The target is a non-specific serine/threonine protein kinase from a perching bird (Passeriformes), and the sequence used may cover just one domain. The binding site spans several β-strands, the loops around them and a neighbouring helix. The binder is a 65-residue minibinder.

Target sequence: MDWDWVAIKKIDLQEVSEKQRIVNEIMIMKRNRSPCVVTYLDSYLVHEELWLVMEYMDGGTLSAVIRETPMTEDEIATVSRECLQGLDFLHSNHVVHRDVKSINILLRTDGSVKLADFGLSAQLTPEQSRRSSVIGTAWWMAPEVVKGQPYGPKVDIWSFGIVGIEMVEQEVPYQNASPVSVQLLTATKGAPELRRPKFLSPLLRDFLSCCLQRDEARRCSAKELLQSTEATALSALAPSAPGEEAKEEPKEGNYCLIPAVVTAQLEYSKPGLNG

Starting design: SGIEEVVIPPITEDLRETAAKILGESNVIRLSDFSEEDEERLRALLEKDGVNLDEDEFQEFIGKR

Computed backbone of the complex, before any changes:
């Protein structure tokens, strides 16, 4: 794999407070290399700074894309498929991300979508196959996490369901509430209500419902979402009706838009363009 | 905070040498190339704030295992 540019996270070990997160991030990334996960390259010590070197994702965050433009259901399906492939990889290797949110989903201009930011991730073992620590970002936390109950990899599926709402509504549920208030709402009410559910296809609504099951046992796994007829129906939202949507412009779907959206994002974000 | 991110132009060779040139640093030590003195120094920096790695974990972290 050729990397033209790299990103370096420069960490002042004398000032940073949560060094365990940094060690954890490096260890998880070194052990779990995949096309769907931001690639770890190397680490260096420079005086008292630890330098974490990783591939550069030149398309920025999904959060920035969501803020800049409404996403079509085809685009949502494309991003969802890539993210679920990443989650399936991690979960198959017994890693729980624990901080899935749109800002931790990175894009490349080639259309790649990758999971990032593994500082809060957990490697599960036979001796400790579940965790109960209240870890993550309040708005994306699963009910079992908020309640301090034993949990496993499906907490990431709930969090991805919240990302799904972000893509649909361009805001996280309860955006203006305090973290404590959001956690209480999640614990007591479960899945947040959609603002305009009838504007979503039944397939997309079913997909979100599969992710946002309050009961972990009823919630779909990443593998089930990728393979089941009900769960894979989101990927089949691409136009299939001849003559109406299948005009000879096949790139009107998910494959054509991601590069354009990412390119516009880069022109506003590039250091050289603004300086 | 204590964390900063930078982006570095194309890398085709030794990342240490490239980073030193671009960022102006002269004492860039790759973790996998650590001497025992370097290992003790990094371990001390981590343990100061309660990070506890056993020997096998530490060797994996620095890339020697």
């Amino acid at each position: 794999m050729d990397w033209d540019w790299v990103a370096i996270k420069k960490i002042d070990l004398q000032e940073v407070s949560e060094k365990q997160r940094i060690v954890n991030e490096i260890m998880i990334m070194k052990r779990n290399r995949s096309p769907c996960v931001v690639t770890y390259l190397d680490s260096y010590l420079v005086h008292e700074e630890l330098w974490l070197v990783m591939e550069y994702m030149d398309g920025g965050t999904l959060s920035a894309v969501i803020r800049e433009t409404p996403m079509t259901e085809d685009e949502i399906a494309t991003v969802s498929r890539e993210c679920l492939q990443g989650l399936d990889f991690l979960h198959s290797n017994h890693v729980v991300h624990r901080d899935v949110k749109s800002i931790n989903i990175l894009l490349r201009t080639d259309g790649s979508v990758k999971l990032a930011d593994f500082g809060l991730s957990a490697q599960l073992t036979p001796e400790q196959s579940r965790r109960s620590s209240v870890i993550g970002t309040a708005w994306w936390m699963a009910p079992e996490v908020v309640k301090g109950q034993p949990y496993g990899p499906k907490v990431d599926i709930w969090s991805f369901g919240i990302v799904g709402i972000e893509m649909v509504e361009q805001e996280v549920p309860y955006q203006n509430a305090s973290p404590v208030s959001v956690q209480l709402l999640t614990a007591t009410k479960g899945a947040p209500e959609l603002r305009r559910p009838k504007f979503l296809s039944p397939l997309l609504r079913d997909f979100l419902s599969c992710c946002l099951q309050r009961d972990e046992a009823r919630r779909c796994s990443a593998k089930e979402l990728l393979q089941s007829t009900e769960a894979t129906a989101l990927s089949a939202l691409a136009p299939s009706a001849p003559g109406e949507e299948a005009k000879e412009e096949p790139k009107e779907g998910n494959y054509c838009l991601i590069p354009a959206v990412v390119t516009a994002q880069l022109e506003y974000s590039k250091p050289g363009l603004n300086g | 905070s204590g964390i900063e991110e930078v982006v570095i132009p194309p890398i085709t060779e030794d990342l240490r040498e490239t980073a030193a040139k671009i960022l102006g640093e002269s004492n860039v030590i790759r973790l996998s190339d650590f001497s025992e003195e370097d290992e003790e120094r990094l371990r001390a920096l981590l343990e100061k704030d309660g990070v506890n790695l056993d020997e096998d974990e530490f060797q994996e972290f620095i890339g020697k295992r």

The binder's N-terminal strand pairs with the target strand running from Trp5 to Asp12. Its first helix and the following loop cover target Tyr44, Leu45 and Trp51, while its later helices meet the target helix between Lys19 and Arg31. All structures and changes in binding described here are predicted, not measured. Each mutant carries replacements in the binder and is compared with the working design, the best one so far.

## Mutant 1: I8V+D49E

The I8V+D49E mutant is predicted to bind much more weakly than the starting design. Binder Ile8 normally hydrogen-bonds through its backbone to target Val6 and packs against target Val6 and Ile8, while binder Asp49 forms a salt bridge with target Lys19. Valine shortens one side chain and glutamate lengthens the other, but the mutant cannot be placed reliably on the target, and neither replacement can be singled out.

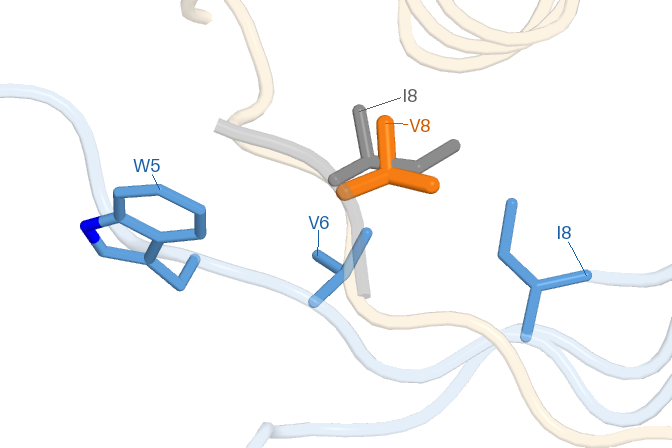
The I8V site with target Trp5, Val6 and Ile8; in the close-ups, old side chains are gray, new ones orange and target residues blue. Each close-up shows one of several predicted models, with close polar atoms joined by dashes; a bond that most other predictions lack is treated as absent in the text.

## Mutant 2: E25T

Against the working design, E25T gives weaker predicted binding. Glu25, in a binder loop, lies against target Val46 and Trp51 and hydrogen-bonds to target His47. Threonine only packs against His47, and a new backbone hydrogen bond from binder Asn27 to that histidine apparently does not compensate. Glutamate's longer reach probably matters here.

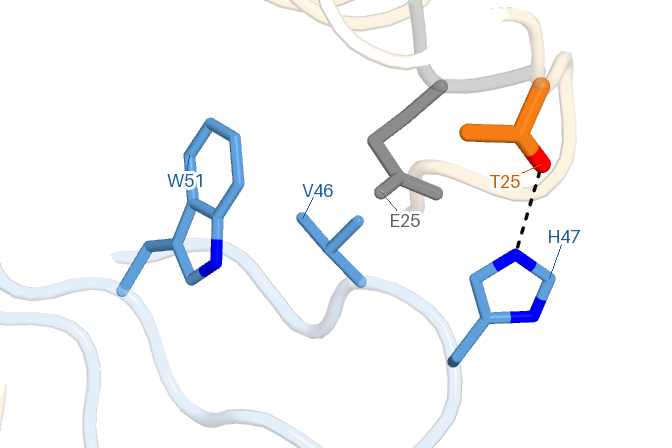
E25T with target Val46, His47 and Trp51.

## Mutant 3: E4M+F34R

E4M+F34R is predicted to be strongly affinity-reducing. In the working design, binder Glu4 pairs its backbone with target Lys10, and binder Phe34 rests on target Leu45. The replacements remove a negative charge beside a lysine and introduce a positive one beside a leucine. Either could be costly, but no dependable model of the complex emerges to distinguish them.

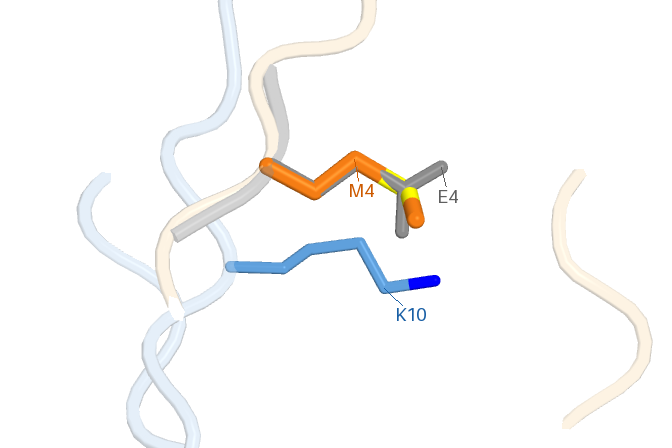
The E4M site with target Lys10.

## Mutant 4: E5I+A19I

The E5I+A19I mutant is predicted to bind more strongly than the working design. On the binder strand, Glu5 only grazes target Ile8 and Lys9, whereas Ile5 packs against Lys9. In the first helix, Ala19 touches only target Trp51, whereas Ile19 also reaches target Ile8 and Tyr44. Fuller hydrophobic packing is a plausible cause, although the credit cannot be divided between the replacements. Both enter the working design.

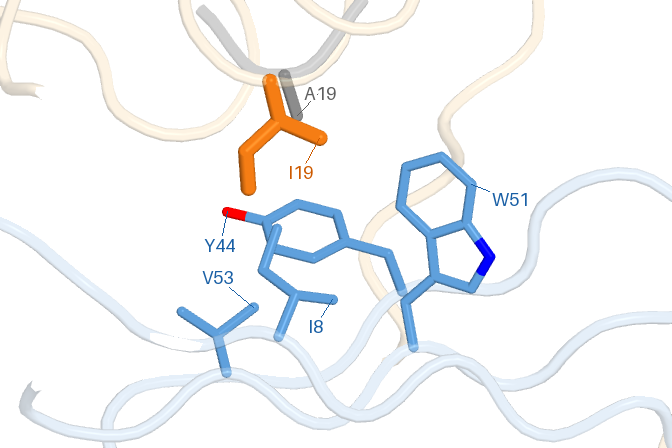
A19I with target Ile8, Tyr44, Trp51 and Val53.

## Mutant 5: I11L

I11L and the working design are about equivalent in predicted binding. In this comparison, binder Ile11 merely brushes Met1 and Trp3 at the target's N-terminus, and leucine brushes only Met1. With so little contact, the branching of the side chain probably makes little difference. Ile11 stays.

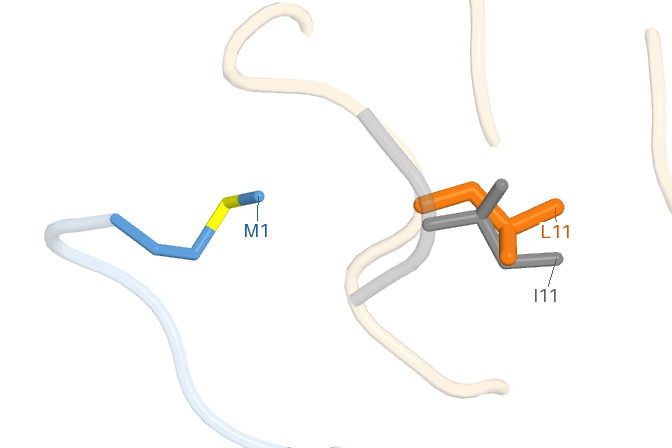
I11L with target Met1.

## Mutant 6: E4F

E4F is computed to reduce affinity sharply. Binder Glu4 here engages target Lys10 through packing, a salt bridge and a backbone hydrogen bond. Phenylalanine retains only the packing. The loss of charge pairing, together with loosened strand pairing, probably explains the result and may also contribute in mutant 3.

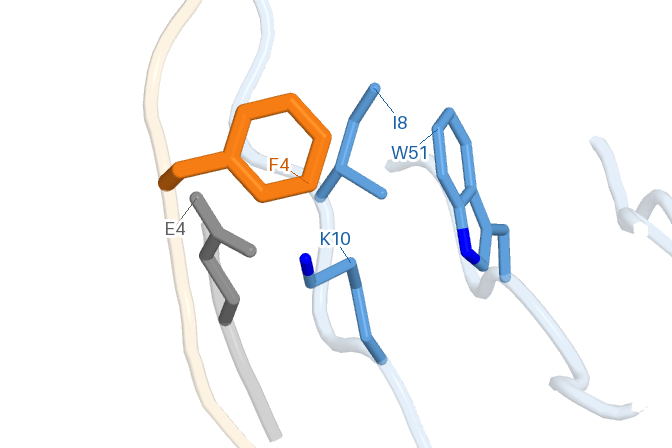
E4F with target Ile8, Lys10 and Trp51, the old binder superimposed on the new pose.

## Mutant 7: P9V+E13W

For P9V+E13W, predicted binding is far weaker than that of the working design. Binder Pro9 packs on target Trp5; valine instead touches target Val6 and forms a backbone hydrogen bond with target Asp4. Binder Glu13 grazes target Met1 and Trp3, and tryptophan finds no lasting partner.

Further along the strand, binder Ile3, Glu4 and Ile5 lose contacts with target Ile11, Lys10 and Lys9, respectively. The strand seems to shift at the expense of its N-terminal end, though either replacement could be responsible.

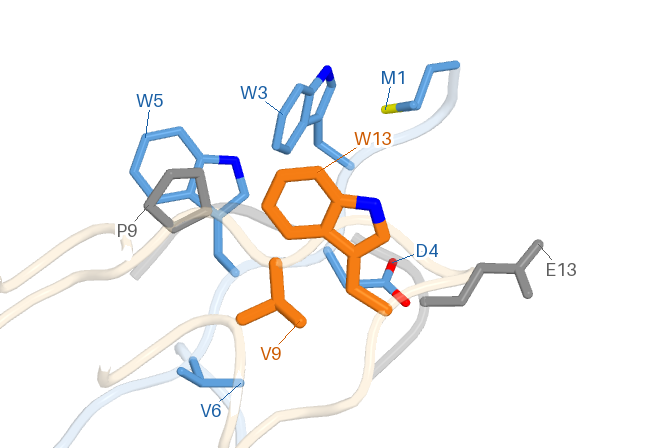
P9V+E13W with target Met1, Trp3, Asp4, Trp5 and Val6.

## Mutant 8: L23M

Compared with the working design, L23M leaves predicted binding about the same. Leu23, in the binder's first helix, packs on target Trp51. The longer, more flexible methionine keeps this contact and reaches target Ile8, but the binder strand loses some packing on target Lys9, Lys10 and Ile11. The gain and losses may cancel, and Leu23 is retained.

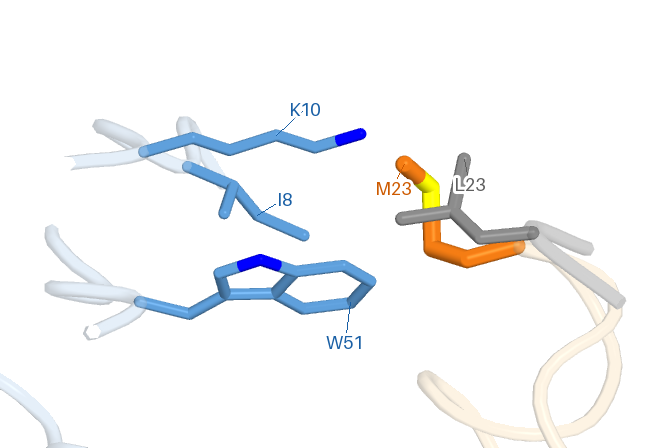
L23M with target Ile8, Lys10 and Trp51.

## Mutant 9: E4M+R30L

The predicted effect of E4M+R30L is a large loss of affinity. Binder Glu4 forms a salt bridge with target Lys10, and binder Arg30 forms one with target Asp42 while lying against target Tyr44. Neither methionine nor leucine can pair with a charge, and the mutant has no reliable bound pose. Every mutant lacking Glu4 has fared poorly, so the separate cost of R30L is unknown.

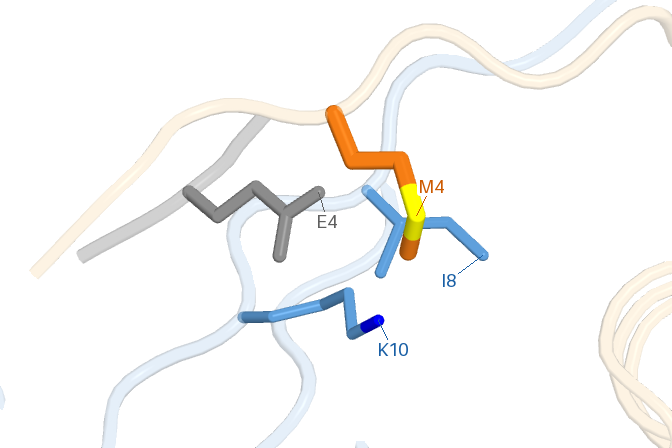
The E4M site with target Ile8 and Lys10, the mutant superimposed on the earlier design's pose.

## Mutant 10: L31F

With L31F, modelled binding is stronger than that of the working design. Binder Leu31 sits in a loop, hydrogen-bonds through its backbone to target Ser43, and packs against target Ser43, Tyr44, Leu45 and Leu50. Phenylalanine has the same partners, so no new contact explains the gain; its larger ring may fill this mostly hydrophobic patch more completely. L31F is carried forward.

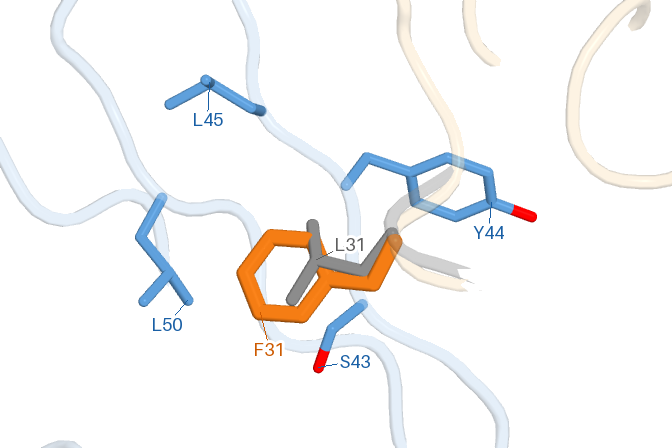
L31F with target Ser43, Tyr44, Leu45 and Leu50.

## Mutant 11: R16E

R16E is predicted to bind far more weakly than the working design. Arg16, in the binder's first helix, packs on target Tyr44, and so does glutamate, so the contacts do not account for the drop. Charge is one possible cause, since an aromatic ring generally suits a neighbouring guanidinium group better than a carboxylate.

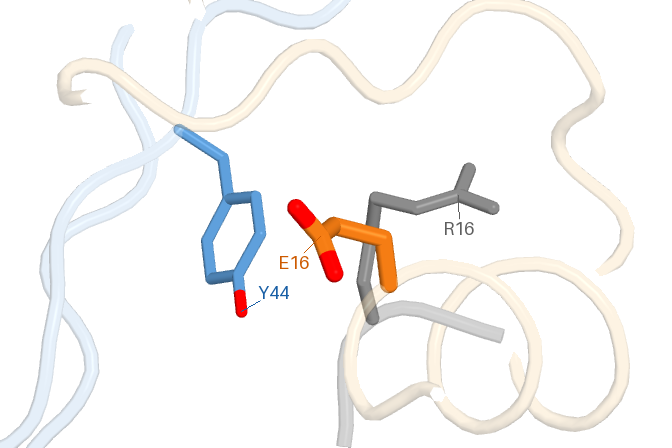
R16E with target Tyr44.

## Mutant 12: F31A

F31A is affinity-reducing in the prediction. Alanine preserves the backbone hydrogen bond and packing with target Ser43, but cannot reach target Tyr44, Leu45 or Leu50 as binder Phe31 does. Both leucine and alanine thus rank below phenylalanine, which suggests that this position rewards hydrophobic bulk.

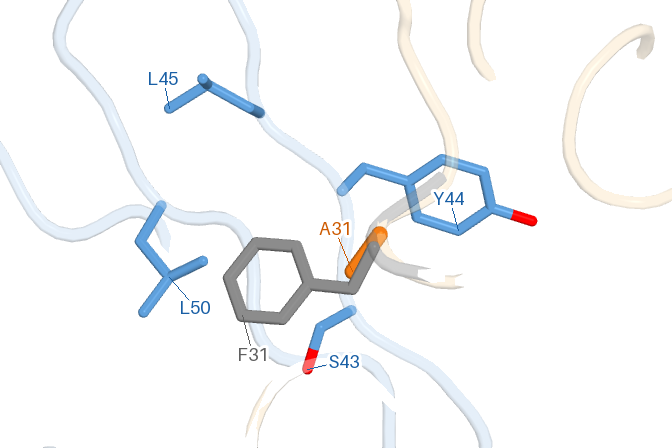
F31A with target Ser43, Tyr44, Leu45 and Leu50.

## Mutant 13: F61E

The F61E mutant is expected to bind much more weakly than the working design. Phe61, in the binder's third helix, packs against Val23, Ile26 and Met27 of the target helix and hydrogen-bonds through its backbone to target Lys30. Glutamate keeps these partners, although binder Glu60 loses its packing on Met27. The likely penalty is chemical: a carboxylate gives up favourable contact with water to lie on a nonpolar surface.

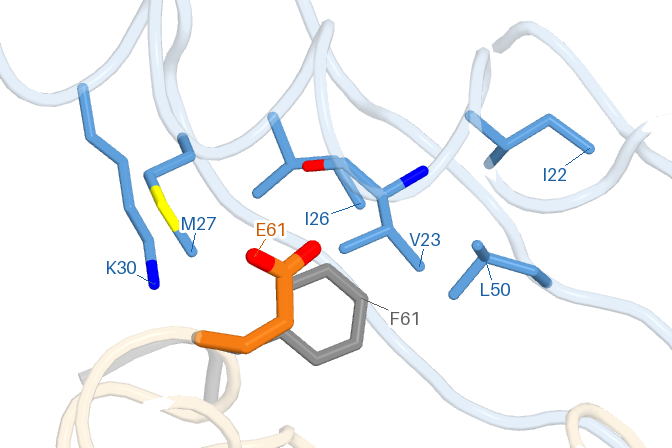
F61E with target Ile22, Val23, Ile26, Met27, Lys30 and Leu50.

## Mutant 14: I11K

Predicted binding for I11K is on a par with the working design. In the current model, binder Ile11 packs on target Trp3 and forms a backbone hydrogen bond with it, whereas lysine makes no persistent target contact. Since leucine is also tolerated, this loop position appears to contribute little. The working design is unchanged.

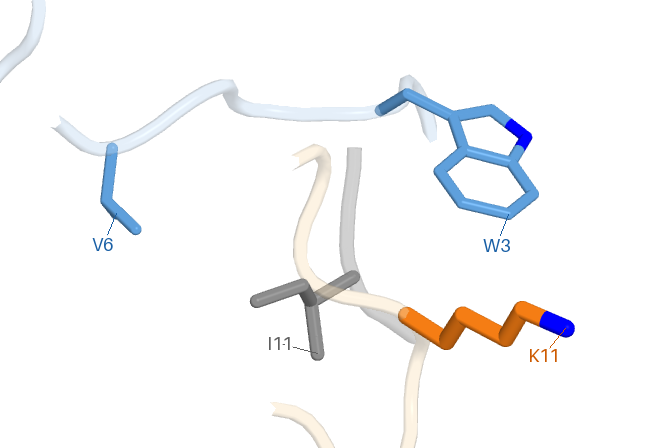
I11K with target Trp3 and Val6.

## Mutant 15: P10L

P10L is predicted to be affinity-enhancing. Binder Pro10, just beyond the strand, packs on target Trp5. Leucine instead packs against target Asp4 and Val6 and forms a backbone hydrogen bond with Asp4, while binder Leu15 and Ile19 gain contact with target Tyr44. Unlike proline, leucine has a backbone NH to donate, which may let the strand pairing extend. P10L joins the working design.

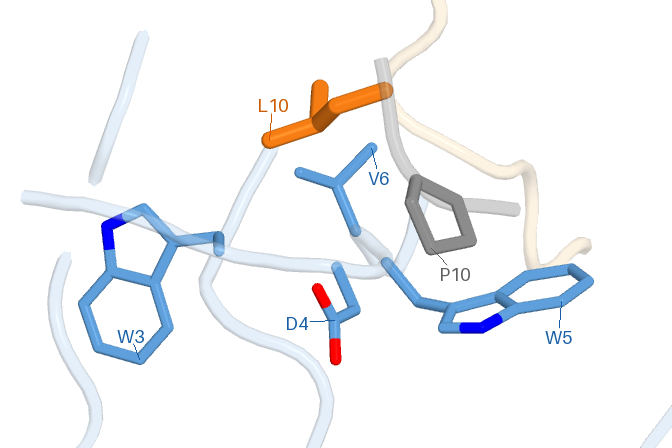
P10L with target Trp3, Asp4, Trp5 and Val6.

## Mutant 16: D38P

For D38P, computed binding is about level with that of the working design. Asp38, in the binder's second helix, has only marginal contact with target Leu45, as does proline. Proline can disrupt a helix, but it seems to be tolerated at this peripheral position. It is not adopted.

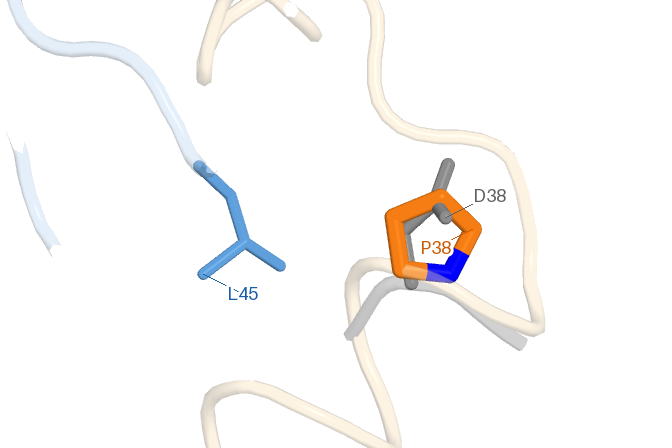
D38P with target Leu45.

## Mutant 17: E57R

E57R and the working design have similar predicted binding. Glu57, in the binder's third helix, only skims target Met27. Arginine brings a positive charge close to target Arg31, yet with no evident penalty, perhaps because water screens the repulsion at the edge of the interface. Glu57 is kept.

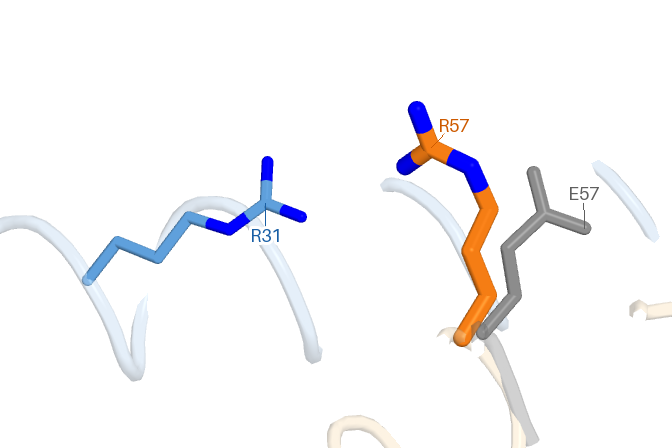
E57R with target Arg31.

## The final design and its target

The best design overall carries E5I+P10L+A19I+L31F. It is predicted to bind far better than the starting design, and its interface is modelled with confidence.

Final design: SGIEIVVIPLITEDLRETIAKILGESNVIRFSDFSEEDEERLRALLEKDGVNLDEDEFQEFIGKR

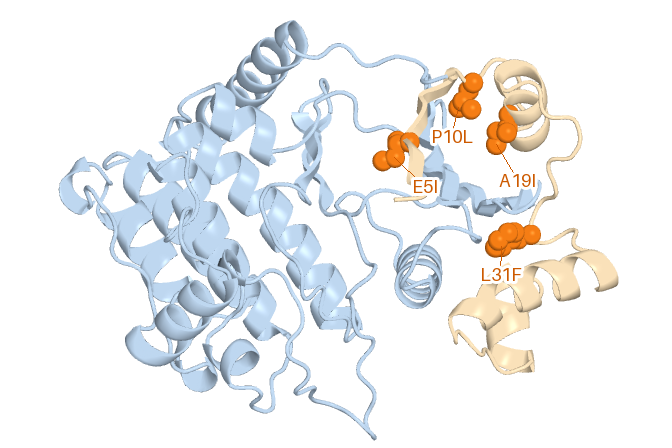
The final complex, with the target pale blue, the binder pale orange and side chains that differ from the start shown as orange spheres.

The predictions favor a binder strand that pairs with the target from Asp4 to Asp12. They favor glutamate at binder position 4, beside target Lys10, and leucine over proline at position 10, where the backbone can bond to target Asp4. Isoleucines at binder positions 5 and 19 are favored as a pair, the first lying on target Lys9 and the second among target Ile8, Tyr44 and Trp51.

Elsewhere, the models favor large aromatic side chains at binder position 31, against target Tyr44, Leu45 and Leu50, and at position 61, against target Val23, Ile26 and Met27. They also prefer binder Arg16 on target Tyr44 and binder Glu25 reaching target His47. Binder positions 11, 23, 38 and 57 tolerate the replacements tried without a predicted gain.

The changes to avoid, on these predictions, are a hydrophobic residue at binder position 4, an acidic one at 16 or 61, and a short side chain at 25 or 31. Binder Ile8, Pro9, Glu13, Arg30, Phe34 and Asp49 are changed only in unfavorable double mutants, so keeping them is prudent, although their individual importance is unresolved.